Mutations in an antibody Fv against bacterial ribonuclease VapC

Target, ribonuclease VapC: MPSILVDTGPLYAMADQDDDWHARVVGFLKRSQAELIVSIAVLPEAAYLLATHLGLEAEQKLIHSFVNGEMTLEHLTLQDLQRTLELLNRYAAARIGFVDAAVVATAERLRISRILTTDRRDFSLIRPRHCKAFELLP

Starting Fv, with heavy (HC) and light (LC) chains each numbered sequentially: VH: QVQLVQSGAEVKKPGASVKVSCKASGYTSTINSANWMRQAPGQGLEWMGWIKPNYGGNTYADKFQGRVTFTLDTSISTAYMELSRLRSDDTAVYYCARARGPLRGFEYWGQGTLVTVSS VL: DVVMTQSPLSLPVTLGQPASISCRSSQSLLFYKRKNFLHWYLQKPGQSPQLLIYLASNRASGVPDRFSGSGSGTDFTLKISRVEAEDVGVYYCMQSVFAPPTFGQGTKLEIK

The two are predicted to dock like this:
């Protein structure tokens, strides 16, 4: 069962029924049995978006999904941070951010080629080391 | 296309309460959230809070905490704002509004409801 | 709360001439995916506000291309390349990075 790295966008969209991506993300997650892996770099960003746009209960529900094992939290290693620096430098003109670069570095280390994201443009620009291109989901 | 239709103008005395409704219509069968703003005569827009019951519940701006209540009736696609202990400086047009996620501003606005508070 | 400061507050303009409205935020609005969470609204006389520009520079559906938004961080500008009669009204900026969302004071655009 191949693992999926989950970006901030889907974490927000699954919680907000008014979000343009809600139906697509929820539909995909209902059909998938893949392990959902979330980088620690994503968590503060997702938690802040949920708290500021949906309120504190939404933030708490996100945290509960890790505590109850629905999603797996993946920490950053020093190797990930070194790779993150390389990616930020390589894609400086495209202005990718720390979180995107950290997700890519984590994907490379874990050999994950599948990313659940609502930001198809940013991840399609990045050429990972471990595969020809990311499969962008939903 | 989504439309937000609000209840009609109201005249109230100081100390009373007012309940403004906001009904969603168009292709959607439910209303899952609402933001509330107001605009005093000749003045700017002021956010009062939101209701997002599935995930976030009610958030009230500090100024209105304790005087305002938001409710939602999804069976008739209607949001409500109730403001109590009205004062003359609560005279304003009250708006409901809705966004389509965190990357959009308030894309849908009701037509506004004038509430006049006078003795 | 984040303070949004608009300038000018009153903007008389001759038909067909350009107009420019400034909005300054007390805190940076750059956040998620390097986007500026700054939106512009137009409230025409007797109407509710309508979304004009979202995320600093994106025109909402149906908004003419004579409207453009720019800026990043704390300083933002709305420009109208050629003012038309239907552009009369009050323009508001609003930030959505920090709770609560906050509006500028408004800029009243009038035809001279």
């Amino acid at each position: 069962m191949p693992s999926i790295l989950v970006d901030t966008g889907p974490l927000y969209a699954m919680a907000d029924q008014d979000d343009d991506w809600h139906a697509r993300v929820v539909g995909f997650l209902k059909r998938s049995q893949a392990e959902l892996i979330v980088s620690i770099a994503v968590l503060p960003e997702a938690a802040y978006l949920l708290a500021t746009h949906l309120g504190l209960e939404a933030e708490q529900k996100l945290i509960h999904s890790f505590v109850n094992g629905e999603m797996t939290l993946e920490h950053l290693t020093l190797q990930d941070l070194q790779r993150t620096l390389e990616l930020l430098n390589r894609y400086a003109a495209a202005r990718i951010g720390f979180v995107d670069a950290a997700v890519v570095a984590t994907a490379e280390r874990l050999r994950i080629s599948r990313i659940l994201t609502t930001d198809r443009r940013d991840f399609s620009l990045i050429r990972p080391r471990h595969c020809k291109a990311f499969e962008l989901l939903p | 296309q989504v439309q937000l239709v609000q209840s009609g103008a109201e005249v109230k005395k100081p100390g009373a309460s007012v309940k403004v409704s906001c009904k969603a219509s168009g292709y959607t069968s439910t209303i899952n959230s609402a933001n509330w703003m107001r605009q005093a005569p000749g003045q700017g827009l002021e956010w009062m809070g939101w209701i997002k019951p599935n995930y976030g519940g009610n958030t009230y701006a500090d100024k209105f905490q304790g005087r305002v209540t938001f409710t939602l009736d999804t069976s008739i696609s209607t949001a409500y704002m109730e403001l109590s202990r009205l004062r003359s400086d609560d005279t304003a047009v009250y708006y409901c509004a809705r966004a389509r996620g965190p990357l959009r501003g308030f894309e849908y606005w009701g037509q506004g409801t004038l509430v006049t508070v006078s003795s | 709360d984040v303070v949004m400061t608009q300038s000018p507050l009153s903007l008389p303009v001759t038909l067909g001439q350009p107009a420019s409205i400034s909005c300054r935020s007390s805190q940076s609005l750059l956040f998620y995916k390097r986007k500026n969470f700054l939106h512009w609204y137009l409230q025409k006389p007797g109407q509710s506000p309508q979304l004009l520009i979202y995320l600093a520079s994106n025109r909402a559906s149906g908004v003419p291309d004579r409207f453009s938004g720019s800026g990043s961080g704390t300083d933002f500008t709305l420009k109208i390349s050629r003012v038309e009669a239907e552009d009369v009204g009050v323009y508001y900026c609003m930030q959505s990075v920090f709770a609560p969302p906050t509006f500028g004071q408004g800029t009243k655009l009038e035809i001279k």

Nothing here was measured; all structures and binding outcomes are computational predictions.

1. LC Y32F changed a tyrosine that lay against target T8, E45 and L49 and hydrogen-bonded to the G9 backbone. Its effect on binding: probable impairment, and a large one. The variant could not be placed confidently on the target. Only the hydroxyl had been removed, which suggested that it helped seat CDR-L1. The starting design remained the reference.

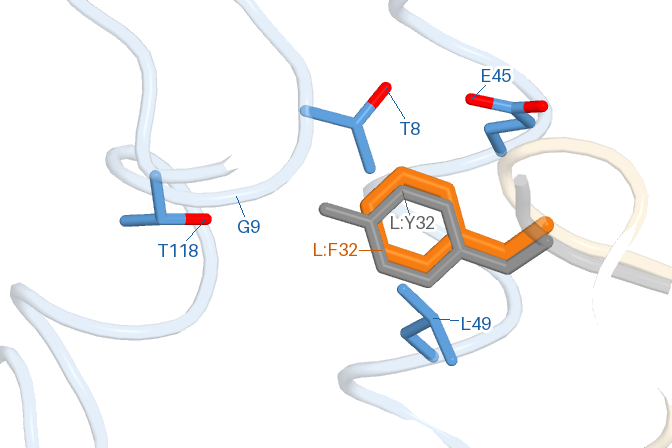
LC Y32F, with the old side chain in gray, the new one in orange, and target T8, G9, E45, L49 and T118 in blue. These views use one predicted model apiece and draw its polar contacts as dashes; the discussion ignores those that don't recur across predictions.

2. LC V97M altered a CDR-L3 residue whose backbone hydrogen-bonded to target Y48. Note on this mutation: predicted binding went down sharply, and it was dropped. No reliable pose emerged, so contacts could not explain the loss. A flexible, unbranched side chain may have supported the loop poorly.

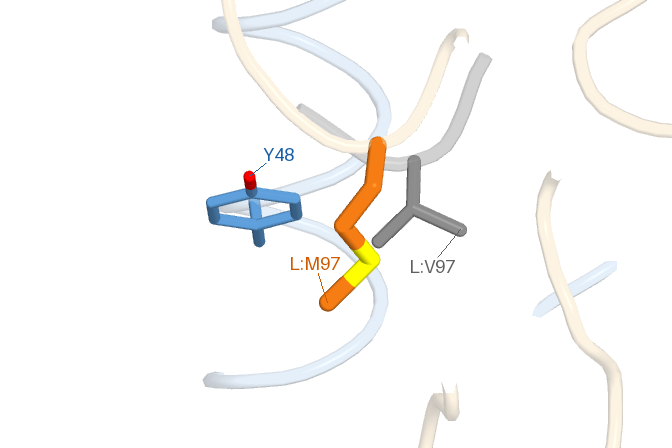
LC V97M beside target Y48.

3. HC N32L/LC R34G replaced an asparagine hydrogen-bonded to target Q17 and an arginine that lay along target R95, I96 and G97, bonding to the R95 backbone. When assessed, the design was predicted to underperform the reference and was set aside. Leucine still touched Q17 but could not hydrogen-bond to it, and glycine made no lasting contact. Either loss could have been responsible.

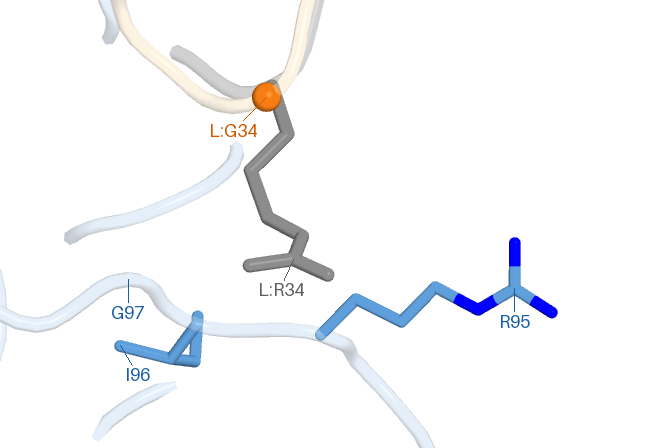
LC R34G with target R95, I96 and G97.

4. HC R100E reversed the charge of a CDR-H3 residue salt-bridged to target D20. With the binder so modified, its computed affinity fell steeply, and the arginine stayed. The glutamate sat close to D20, so repulsion from this acidic target loop was the likely cause.

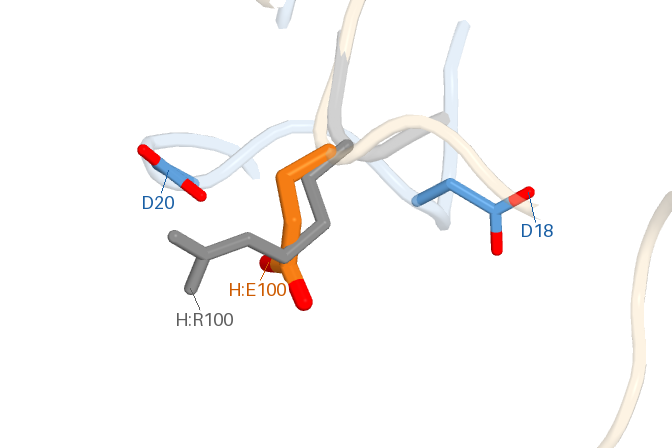
HC R100E near target D18 and D20.

5. HC S33Y/LC R34V exchanged a serine hydrogen-bonded to target D18 and the arginine resting on target R95 to G97. As a result, predicted affinity decreased greatly, and neither mutation was kept. The modelled pose was too uncertain to read. Tyrosine may have been too bulky for the serine's site, but the two effects could not be separated.

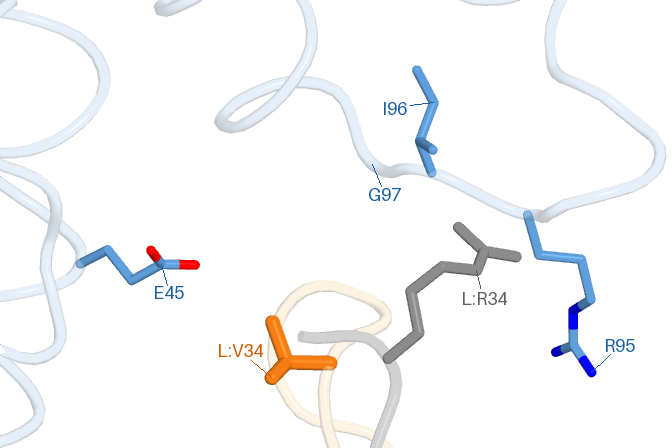
LC R34V, with the variant laid onto the earlier design's pose, near target E45, R95, I96 and G97.

6. HC Y55V/R100Y changed a tyrosine that touched target A15 and shared a backbone hydrogen bond with A58, along with the arginine paired with target D20. The pair's effect on binding: a probable wash, leaving the reference unchanged. Valine contacted target A15 and L54, while the new tyrosine leaned on D18. This packing may have offset the lost polar contacts, and a neutral residue at HC 100 would have avoided charge repulsion.

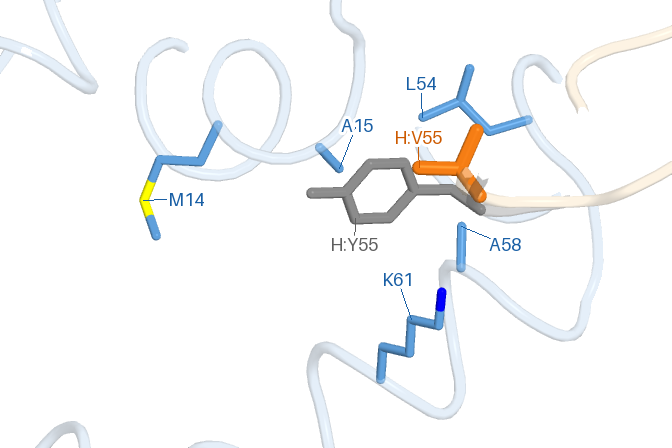
HC Y55V among target M14, A15, L54, A58 and K61.

7. HC A99N enlarged a CDR-H3 residue that only grazed target D18. Note on A99N: predicted binding stayed put, and the mutation was not adopted. Asparagine was just as marginal to D18, and LC F31 lost its contact with target E45. The added amide apparently found no useful partner.

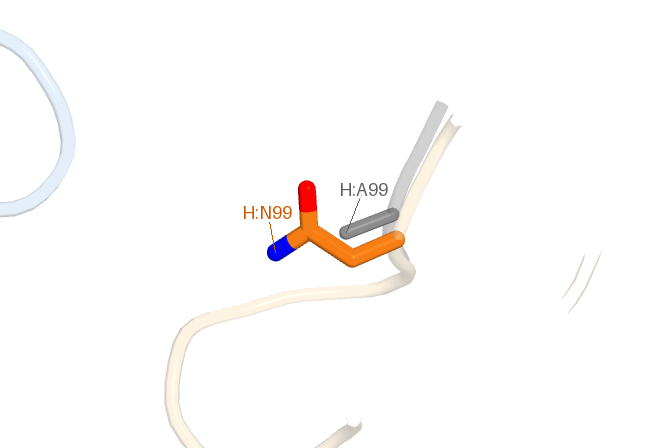
HC A99N, with no target residue near enough to be drawn.

8. HC K52N shortened a CDR-H2 lysine that hydrogen-bonded to the target H53 backbone and rested on L54. On assessment, the design outperformed the reference in predicted binding and took its place. Asparagine only brushed L54, but nearby HC Y55 gained contact with target E57. A shorter, neutral side chain may have let the loop settle better and spared the cost of burying a charge beside leucine.

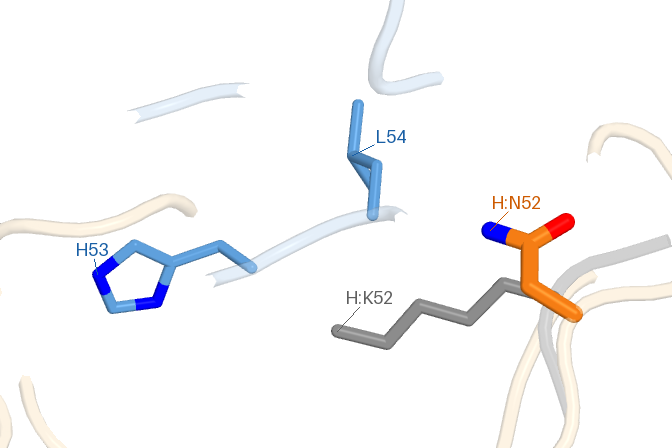
HC K52N next to target H53 and L54.

9. LC V97L, made on the HC K52N background, changed the valine whose backbone bonded to target Y48. Through this mutation, modelled affinity rose, and the design became the reference. Leucine kept the hydrogen bond and also packed against Y48, probably because its extra carbon brought a branched tip within reach. Given the methionine result, shape seemed to matter more than hydrophobicity alone.

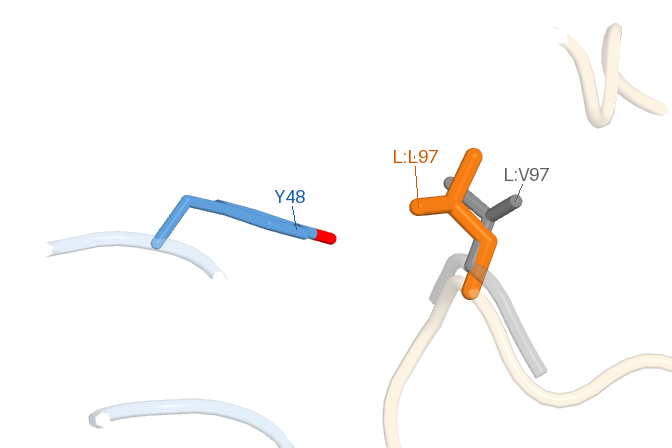
LC V97L beside target Y48.

10. HC Y55I/LC F98Y altered two aromatics. The tyrosine by now bonded to the target A15 backbone and contacted A15, L54, E57, A58 and K61, whereas the phenylalanine skimmed target Y48 and T52. As a result of the pair, expected affinity decreased markedly, and both were discarded. Isoleucine retained only L54 and A58, LC Y98 hardly reached Y48, and LC K33 no longer packed against target D119. The smaller footprint at HC 55 was a plausible cause, though it was not isolated.

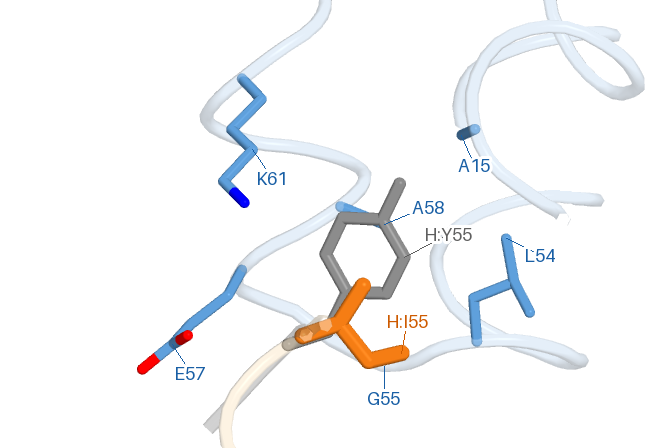
HC Y55I with target A15, L54, E57, A58 and K61.

11. HC N32L/W50I replaced the asparagine then hydrogen-bonded to target Q17 and D18, and a tryptophan covering target H53 and L54. Once assessed, the binder was predicted to underperform the reference, which was retained. Leucine touched Q17 without either bond, and isoleucine made only glancing contact with H53. Both designs containing HC N32L had lost ground, consistent with a polar preference there, but each carried a second mutation.

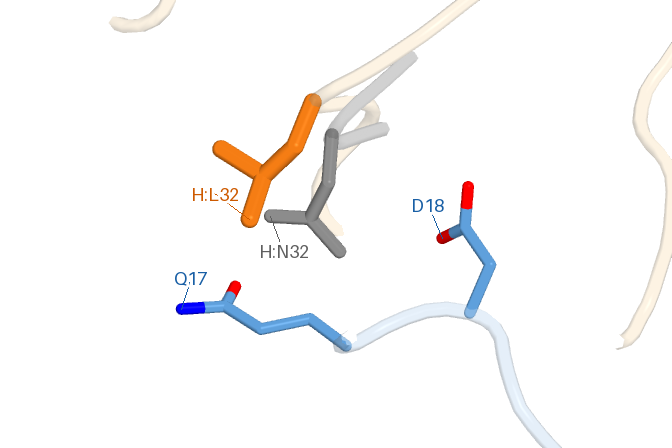
HC N32L facing target Q17 and D18.

12. HC G101Y added a ring where CDR-H3 passed lightly over target Y12, D16, D18 and D19. G101Y on the target: probable severe impairment, so glycine was kept. No dependable pose was obtained. There may have been no room for the ring, or the loop may have needed glycine's backbone freedom.

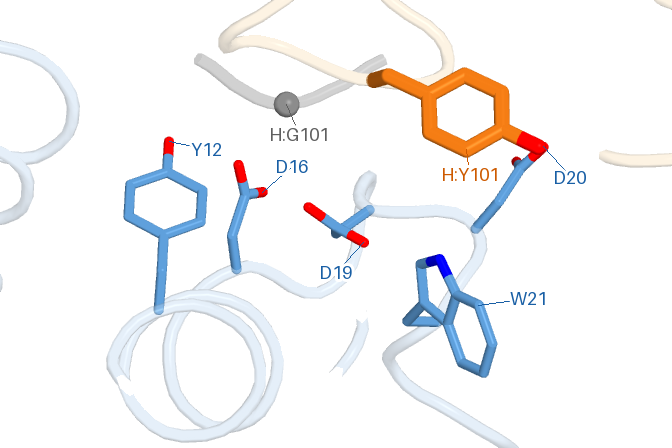
HC G101Y among target Y12, D16, D19, D20 and W21.

13. HC S33Y, this time alone, replaced the serine bonded to target D18. Note on S33Y: computed binding went far down, and the reference stood. Tyrosine scarcely met D16 and D18. HC N32 lost packing with target Q17, and LC Y32 with T8 and L49, although CDR-L1 gained contacts with target V99, G97 and D7. Such distant changes suggested that the larger residue had shifted the whole Fv.

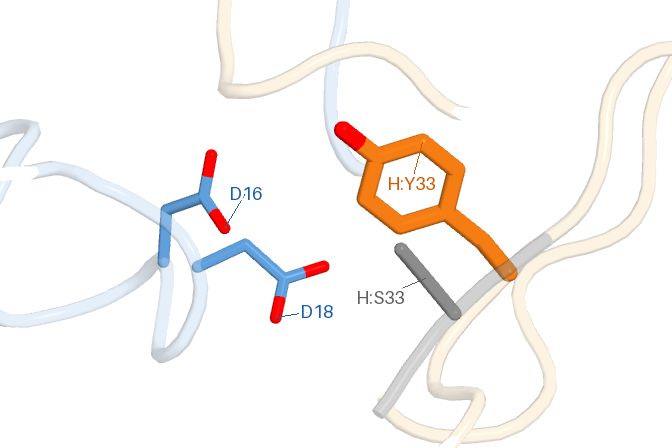
HC S33Y near target D16 and D18.

14. LC R34G/F98V removed an arginine lying against the like-charged target R95 and shrank the phenylalanine at the fringe of target Y48 and T52. Following these mutations, predicted affinity held, and neither was carried forward. Glycine had no stable contact, valine just reached Y48, and LC K33 lost packing against target D100. Both side chains appeared dispensable, perhaps because repulsion had cancelled what the arginine's packing contributed.

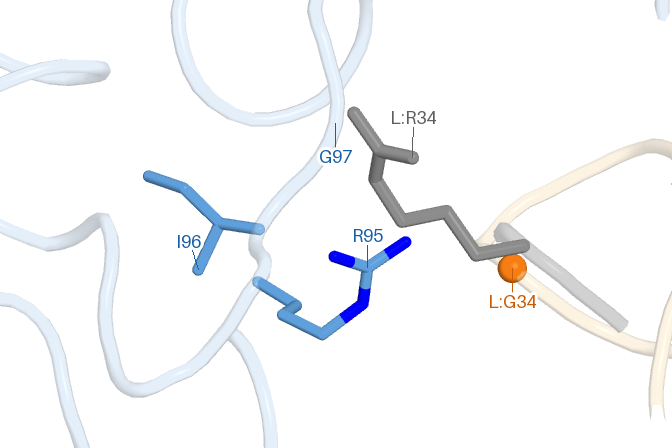
LC R34G alongside target R95, I96 and G97.

15. LC Y32R put a positive charge in place of the ring seated on target T8, E45 and L49. Assessed against the reference, the design was predicted to perform far worse and was dropped. Arginine touched only E45, without a salt bridge. LC K33 lost its bridge to target D7 and its packing with D119, and LC R34 came away from target R95. The tyrosine therefore seemed to position its neighbours as well as make its own contacts.

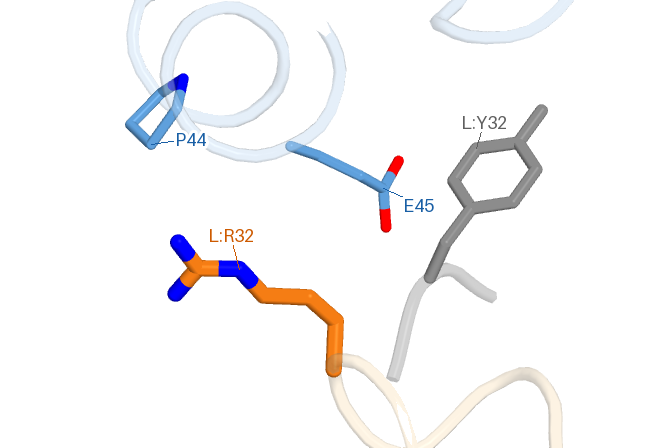
LC Y32R, with the old binder laid onto the new pose, near target P44 and E45.

16. HC Y55L/P102I changed the tyrosine spanning target A15, L54, E57, A58 and K61, and a proline set against target Y12 and H53. With these modifications, modelled affinity fell a long way, and the reference was kept. Leucine held only L54 and A58, while isoleucine preserved the proline's contacts and added target L49. HC N54 gained a hydrogen bond to target Q17, but HC N32 lost its bond to D18 and HC R100 its packing with D20. Reduced coverage at HC 55, a looser CDR-H3, or both could have been the cause.

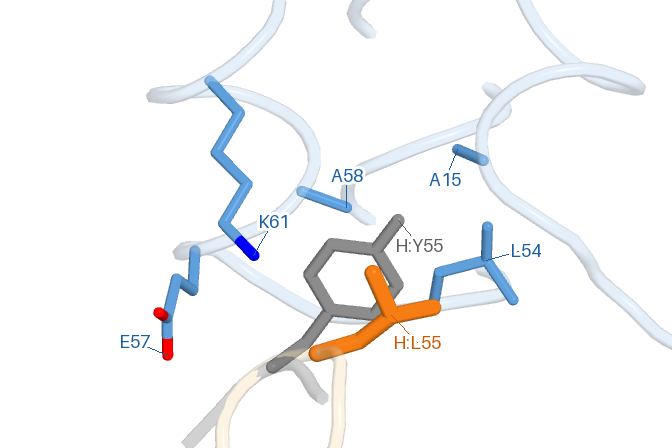
HC Y55L with target A15, L54, E57, A58 and K61.

17. HC W50M/LC A99L replaced the tryptophan over target H53 and L54 and an alanine that scarcely reached target T52. As a result, predicted affinity increased, and both mutations entered the reference. Methionine maintained the H53 and L54 contacts, and leucine packed against T52. HC N52 now rested on target L54 and bonded to its backbone, and HC N54 bonded to target Q17. In exchange, HC N32 lost its bond to Q17, and HC Y55 lost its A15 hydrogen bond and L54 contact. Redistributing bulk probably improved the fit around target T52 to L54, though neither mutation could be credited alone.

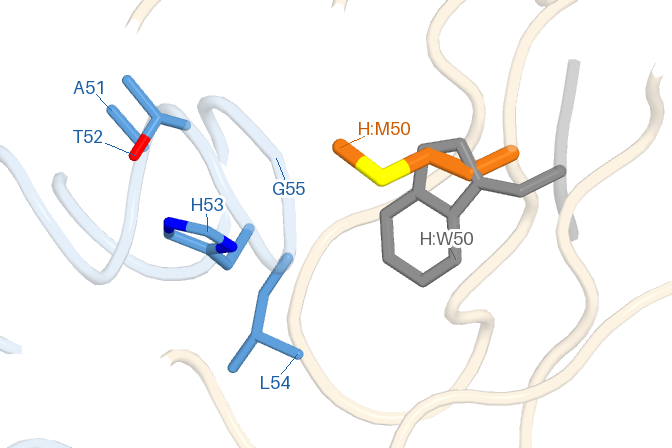
HC W50M beside target A51, T52, H53, L54 and G55.

The best design combined HC W50M/K52N with LC V97L/A99L. It was predicted to bind far better than the start, with a confidently modelled interface.

Final sequence: VH: QVQLVQSGAEVKKPGASVKVSCKASGYTSTINSANWMRQAPGQGLEWMGMINPNYGGNTYADKFQGRVTFTLDTSISTAYMELSRLRSDDTAVYYCARARGPLRGFEYWGQGTLVTVSS VL: DVVMTQSPLSLPVTLGQPASISCRSSQSLLFYKRKNFLHWYLQKPGQSPQLLIYLASNRASGVPDRFSGSGSGTDFTLKISRVEAEDVGVYYCMQSLFLPPTFGQGTKLEIK

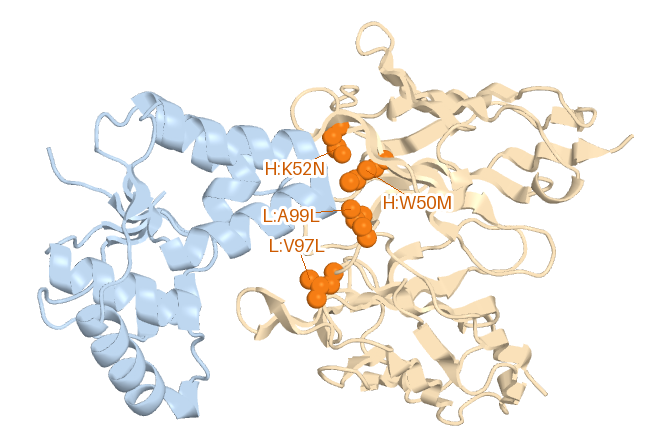
The final complex, with the target in pale blue, the binder in pale orange and the side chains that differ from the start as orange spheres.

Against the target's Y48 to L54 stretch, the predictions favored well-fitted hydrophobic side chains: leucine at LC 97, and methionine at HC 50 together with leucine at LC 99. Nearby, they preferred a short, neutral asparagine at HC 52. They also favored keeping tyrosine at LC 32, hydroxyl included, against target T8, E45 and L49.

Acidic target patches were met by hydrogen-bond donors and positive charges. In the final model, HC N32, S33 and R98 engaged target D18, HC R100 and R104 paired with D20, and LC K33 and K35 between them bridged to D7, D100 and D119. Most of these charged binder residues were never mutated, so their importance was inferred from contacts.

The predictions disfavored a negative charge at HC 100, a bulky ring at HC 33 or 101, methionine at LC 97, and phenylalanine or arginine at LC 32. Aliphatic replacements for HC Y55, tried only alongside other mutations, gave no predicted gain.